A methionine, its greasy side chain set in a loop rich in aspartate and asparagine, is the most distinctive residue of this site on a DUF4177 domain-containing protein from a Chloroflexota bacterium. The binder is an antibody Fv. Nothing here is measured: all structures and binding effects are computed predictions.

Target sequence: MRWEYRAVPLWPRLGNDADAMNDTGDVTGLLNALGADGWELVAVEWLEEADAPGGRVLTGFMKRPAG

Starting binder: VH: QVQLQQPGAELVKPGASVKLSCKASGYTDDIHFMHWVKQRPGRGLEWIGRILVQIEKTAYNEKFKSKATLQVDKPSSTAYMQLSSLTSEDSAVYYCARQILTPSSTLQYWGQGTTLTVSS VL: QAVVTQESALTTSPGETVTLTCRSSTGAVTNKSYVNWVQEKPDHLFTGLIGGIRTRTPGVPARFSGSLIGDKAALTITGGQTEDEAIYFCALEYSKYAVFGGGTKLTVL

Folding the sequences together gives this model.
């Protein structure tokens, strides 16, 4: 079985609204949209990212069958 | 590379509505915002709003909340902005700009703009 | 609503370093701010240069760098070239909206 992987930033969001990607509904909506395209959430981690505002990014690691 | 295709011009009458399109080509499965920006001569750029395409969540500049409605058609990779109750103040060039949801959140790709003329 | 202020015009020469600034009327631009720098060339050709504060869009030359200087965002062009003659906009993101600055016309002589 071959797997395709991707990393998806779940937070931080654009700074237009404090409730953007931190809203549970927004995270759920994004995961459901990715799920409709075959992606399964494998893990969630805070990653250090010096170029991100605040210096870290909450990241979802996703997989789906390749091919 | 992504390219954003906008109609070059639209001519409409005062009081009407118009729906401006922004079609993405060079498909990717990136998670992204589509932004809409107004440019009038001598007035710089005005941010109208954005839509997070994958979940269709919008945010608007308060000035434009009653004027603009942002939508997407995911199968055709086309974003839309509807402008209602048009007046001469709505005559401008309107751009779409794509911002991939990454830690950097750059506004990497821009359409060439649609010139909207509101004229009786 | 917030006003974002940029120099209206700056002049430089090929090979020189120039810095453009971007100030918020609501307070300091900080390391938690989202700042975008965008270049407009003739015929409404817009290109995103910098996102976040300092991250270059892929393909943007390394002579473009973003930073904070005091309480302002800054775009520095190190060793400017004649093709860098353009209008440069910054955009600052606030909690409920974003605002573009008025743009800086950079002339390279």
């Amino acid at each position: 079985m071959r797997w395709e992987y991707r990393a998806v930033p779940l937070w931080p969001r654009l700074g237009n609204d404090a409730d953007a990607m931190n809203d549970t509904g927004d995270v759920t909506g994004l995961l459901n949209a990715l799920g409709a395209d075959g992606w399964e959430l494998v893990a969630v981690e805070w990653l250090e990212e010096a170029d991100a505002p605040g210096g870290r990014v909450l990241t979802g690691f996703m997989k789906r069958p390749a091919g | 590379q992504v390219q954003l295709q906008q109609p070059g011009a639209e001519l409409v009458k005062p009081g009407a509505s118009v729906k401006l399109s922004c079609k993405a080509s060079g498909y990717t499965d990136d998670i992204h915002f589509m932004h809409w920006v107004k440019q009038r001569p001598g007035r710089g750029l005005e941010w109208i709003g954005r839509i997070l395409v994958q979940i269709e969540k919008t945010a608007y500049n308060e000035k434009f909340k009653s004027k603009a409605t942002l939508q997407v058609d995911k199968p055709s990779s086309t974003a839309y902005m509807q402008l209602s109750s048009l007046t001469s103040e709505d005559s401008a060039v309107y751009y779409c700009a794509r911002q991939i949801l990454t830690p950097s959140s750059t506004l990497q790709y821009w359409g060439q703009g649609t010139t909207l003329t509101v004229s009786s | 609503q917030a006003v974002v202020t940029q120099e209206s015009a700056l002049t430089t020469s090929p090979g020189e370093t120039v810095t453009l600034t971007c100030r918020s009327s609501t307070g300091a631009v900080t390391n938690k701010s989202y700042v975008n720098w965008v270049q407009e060339k003739p015929d409404h050709l817009f290109t995103g240069l910098i996102g976040g504060i300092r991250t270059r869009t892929p393909g943007v030359p390394a002579r473009f760098s973003g930073s904070l200087i005091g309480d302002k965002a800054a775009l520095t062009i190190t060793g400017g070239q004649t093709e860098d003659e353009a209008i440069y906009f910054c955009a600052l993101e606030y909690s409920k909206y974003a605002v573009f600055g008025g743009g800086t016309k950079l002339t390279v002589l």

Numbering runs sequentially along each chain. Binder residues are marked heavy-chain or light-chain, and unmarked numbered residues belong to the target. Each mutant is compared with the parent sequence, the best design so far.

Where does heavy-chain L101Y with light-chain I53T land relative to the parent sequence? Above it in predicted binding, and both edits carry forward. The leucine only grazes P9, whereas the tyrosine rests against P12 and L30, plausibly filling a hydrophobic gap. Light-chain position 53 has no lasting contact either way, but neither edit is tested alone.

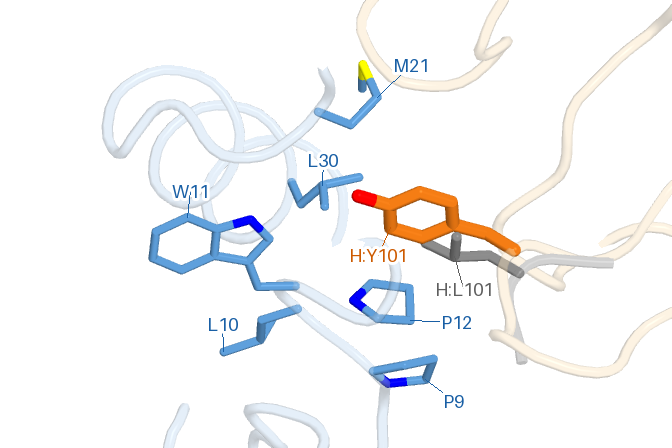
Heavy-chain L101Y, old side chain gray and new orange, with target residues including P9, P12 and L30 in blue. Only one of the repeated predictions is pictured each time, with dashes for its possible hydrogen bonds; the text counts only contacts that most of the models share.

Is heavy-chain L52K/I55L with light-chain Y34R bad news for binding? Yes, very bad news in the prediction, and the parent sequence stays. The lysine gives up packing against M21, while the new leucine keeps the isoleucine's partners. The arginine trades R13 and P53 for L14, and light-chain E93 loses its salt bridge to R13. Extra positive charge near that target arginine may be unwelcome.

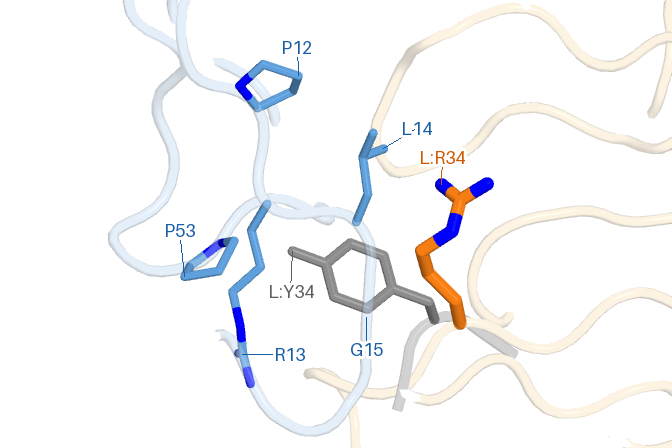
Light-chain Y34R with target R13, L14 and P53.

Before anyone orders heavy-chain P103S with light-chain N31D/E93L, does it hurt binding? Yes, predicted binding suffers, so it is dropped. The proline nestles among P12, A52 and V57, but serine keeps only A52. The leucine cannot replace the glutamate's salt bridge to R13, and light-chain position 31 remains peripheral. Lost packing and lost charge pairing could both contribute.

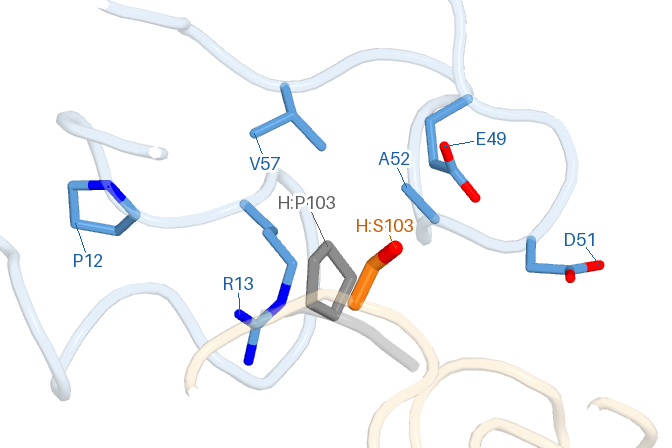
Heavy-chain P103S with target P12, A52 and V57.

Does heavy-chain S105G with light-chain N31T/R54S tend to improve or spoil binding? It is predicted to improve it, and becomes the parent sequence. Threonine packs against D51 and P53, which asparagine merely brushes. The light-chain serine replaces a salt bridge to D51 with hydrogen bonds, and the backbone of light-chain T55 joins in. Short polar side chains may let this target loop settle closer. Heavy-chain position 105 has no steady partner before or after.

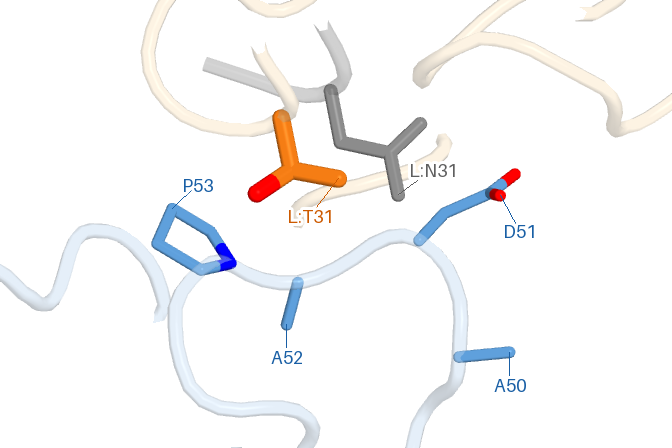
Light-chain N31T with target D51 and P53.

Where does heavy-chain L52F land? Above the parent sequence, by prediction, so it is kept. Neither side chain holds onto the target here, so direct contacts do not explain the gain. The effect may be indirect: heavy-chain R50 and light-chain E93 gain hydrogen bonds to N22, as does light-chain Y34 to the backbone of L14.

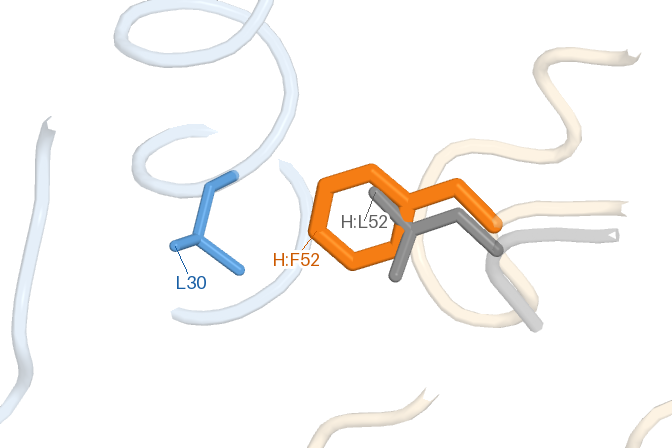
Heavy-chain L52F with target L30.

May I ask whether heavy-chain I31T/P103G with light-chain Y34N is bad news? Yes, modelled binding is far worse, and the edits are discarded. Threonine loosens the hold on L30, glycine surrenders the proline's packing, and asparagine meets L14 instead of covering R13 and P53. The binder shifts, perhaps because these smaller residues leave too little supporting surface.

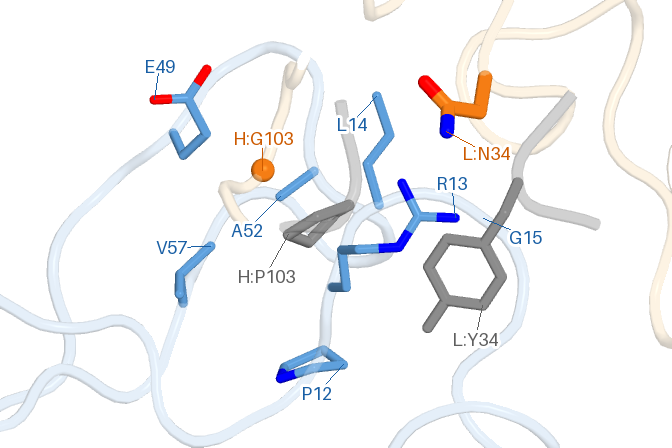
Heavy-chain P103G and light-chain Y34N with target P12, R13, L14 and V57.

Would heavy-chain F33Y/Q99L hurt binding? Yes, it is expected to suffer, and the parent sequence stands. Phenylalanine lies against R13, while tyrosine instead hydrogen-bonds to the backbone of L14. Leucine loses the glutamine's faint touch on R13. The binder also moves, and heavy-chain W47 and R50 come off M21, a possible source of the cost.

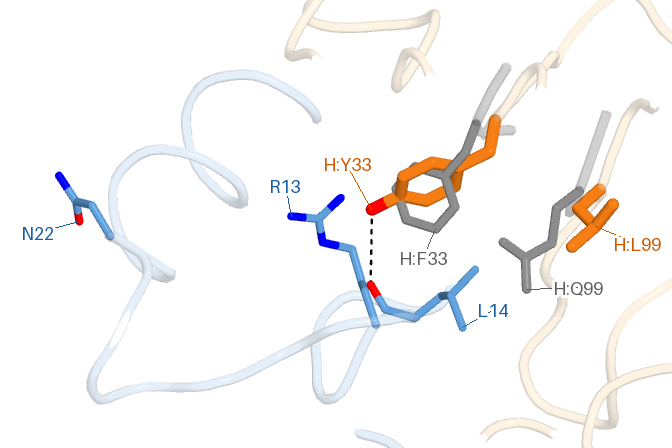
Heavy-chain F33Y/Q99L with target R13, L14 and N22.

Does heavy-chain D29R/I55L with light-chain K96R improve or spoil binding? It spoils it in the model and is set aside. The heavy-chain arginine gains a salt bridge to E4 and a backbone hydrogen bond to R6, but approaches the like-charged R64. The leucine loses D26, and the light-chain edit loses D19. Together with thinner contact at M21 and N22, these losses seem to outweigh the gains.

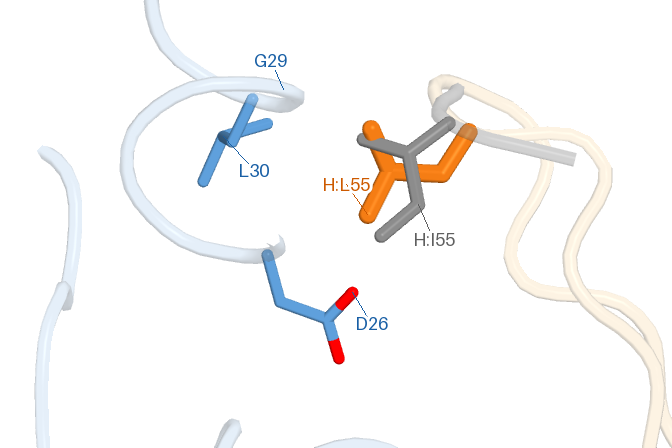
Heavy-chain I55L with target D26, G29 and L30.

Where does the heavy-chain F33Y/T102S mutant land? On par in predicted binding, leaving the parent sequence in place. Tyrosine exchanges packing against R13 for a hydrogen bond to N22, while serine loses the threonine's backbone hydrogen bond to R13. The tyrosine can evidently be tolerated, which casts suspicion on the earlier heavy-chain Q99L without proving it responsible.

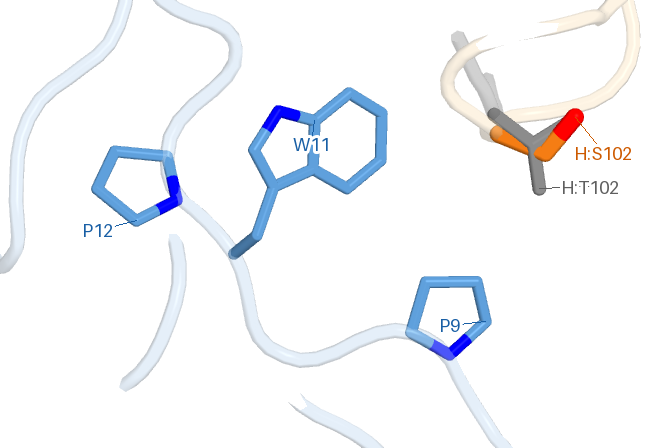
Heavy-chain T102S with target P9, W11 and P12.

Is heavy-chain K57Y/A59F with light-chain S54Q bad news? Yes, computed binding falls sharply, and none is kept. The lysine pairs with D26 and hydrogen-bonds to the backbone of M21, and tyrosine does neither. Alanine fits against M21, but phenylalanine meets G15 instead, possibly too bulky for the space beside the methionine. Glutamine retains only part of the serine's hydrogen bonding to D51.

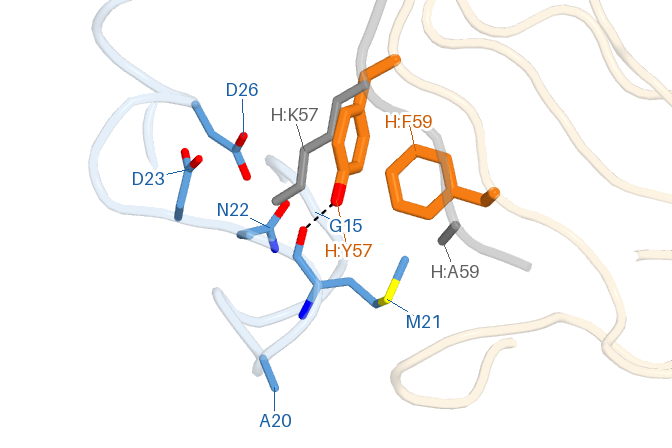
Heavy-chain K57Y/A59F with target G15, M21 and D26.

Before heavy-chain S104G goes on an order sheet, does it hurt binding? No, it is predicted to be essentially neutral, and the parent sequence stays. Serine only skims E49 and D51, so its side chain probably contributes little. Light-chain Y34 loses its hydrogen bond to L14 without evident cost.

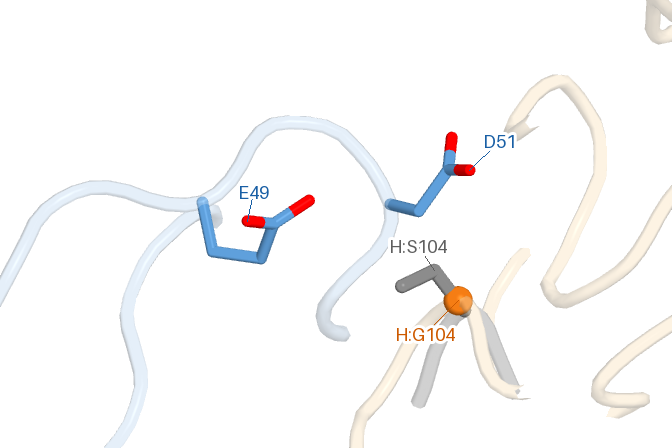
Heavy-chain S104G with target E49 and D51.

Could you say whether heavy-chain K57F improves or spoils binding? It is predicted to spoil it, so lysine remains. The ring hardly reaches D26 and offers neither the salt bridge nor the hydrogen bond to the M21 backbone. Heavy-chain W47 and R50 also release M21. This single edit suggests that the lysine's charged tip helps organize the surrounding interface.

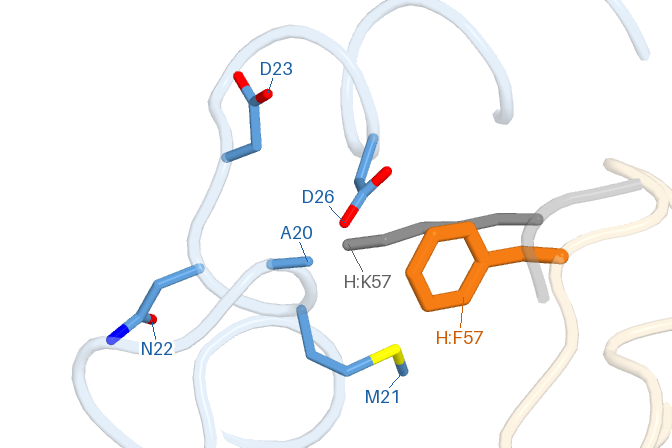
Heavy-chain K57F with target M21, N22 and D26.

Where does heavy-chain Y101S/T102I/S104G land? Below the parent sequence in the prediction, and it is dropped. The new serine hydrogen-bonds to R13 but abandons the tyrosine's packing against P12 and L30. Isoleucine swaps a backbone hydrogen bond to R13 for contact with P9, and the binder repositions. The glycine, still grazing D51, is neutral alone, so the other edits are likelier causes.

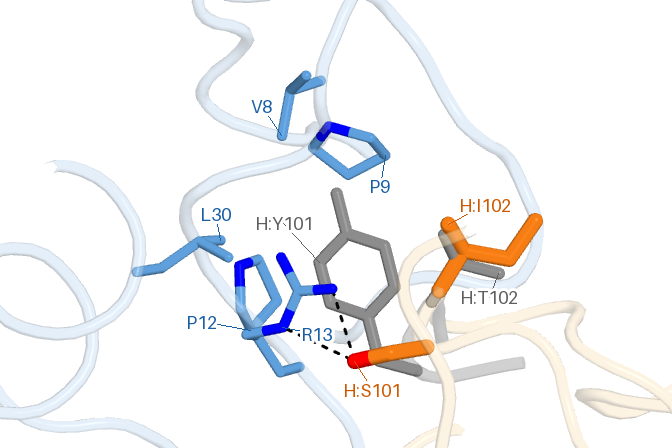
Heavy-chain Y101S/T102I with target P9, P12, R13 and L30.

Is heavy-chain G105A with light-chain T31D/S54R bad news? Yes, modelled binding weakens, and the parent sequence holds. Aspartate keeps P53 but loses D51, perhaps through repulsion between acids. The restored arginine finds no steady partner, so the serine's hydrogen bonds to D51 vanish, along with the backbone bond from light-chain T55. Alanine merely brushes R13.

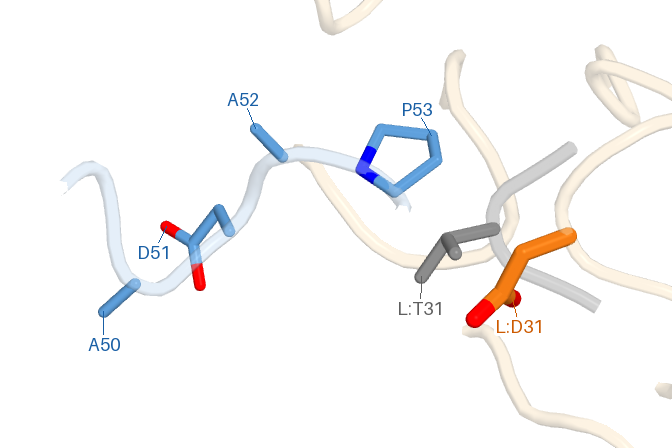
Light-chain T31D with target D51 and P53.

Would heavy-chain Y101W/S104Y hurt binding? Yes, predicted binding suffers greatly, and the mutant is discarded. Tryptophan keeps L30 but moves from P12 to P9, where it also hydrogen-bonds to the backbone. The new tyrosine presses against E49, which serine only skims. Meanwhile heavy-chain K57 and A59 lose their contacts with M21, so the added bulk may disturb the fit elsewhere.

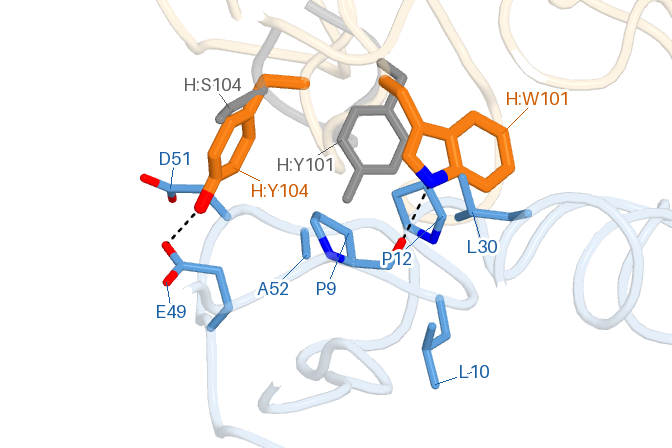
Heavy-chain Y101W/S104Y with target P9, P12, L30 and E49.

The best design overall carries heavy-chain L52F/L101Y/S105G and light-chain N31T/I53T/R54S. Its predicted binding is far better than that of the starting binder, with moderate confidence in the modelled interface.

Final binder: VH: QVQLQQPGAELVKPGASVKLSCKASGYTDDIHFMHWVKQRPGRGLEWIGRIFVQIEKTAYNEKFKSKATLQVDKPSSTAYMQLSSLTSEDSAVYYCARQIYTPSGTLQYWGQGTTLTVSS VL: QAVVTQESALTTSPGETVTLTCRSSTGAVTTKSYVNWVQEKPDHLFTGLIGGTSTRTPGVPARFSGSLIGDKAALTITGGQTEDEAIYFCALEYSKYAVFGGGTKLTVL

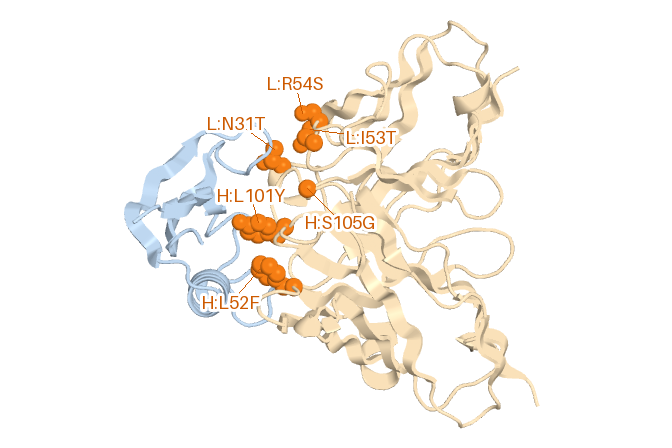
The final complex, target pale blue and binder pale orange, with side chains that differ from the start as orange spheres.

What, then, does this target want? The predictions favor a close fit around M21, supplied by heavy-chain W47, R50 and the small A59, with heavy-chain K57 bonding to its backbone and pairing with D26. Phenylalanine at heavy-chain position 52 seems to help indirectly. They favor hydrophobic surface against P12, L30 and V57, provided between them by heavy-chain I31, I55, Y101 and P103. R13 is best met by the rings of heavy-chain F33 and light-chain Y34 and the negative charge of light-chain E93, while D51 suits the short, neutral, polar side chains of light-chain T31, S54 and T55.

The clearest predicted thing to avoid is an aromatic replacement for heavy-chain K57. With less certainty, because the edits come in groups, the predictions also disfavor replacing heavy-chain P103 or light-chain Y34, shrinking or enlarging heavy-chain Y101, removing the charge of light-chain E93, and placing an acid at light-chain position 31, beside D51.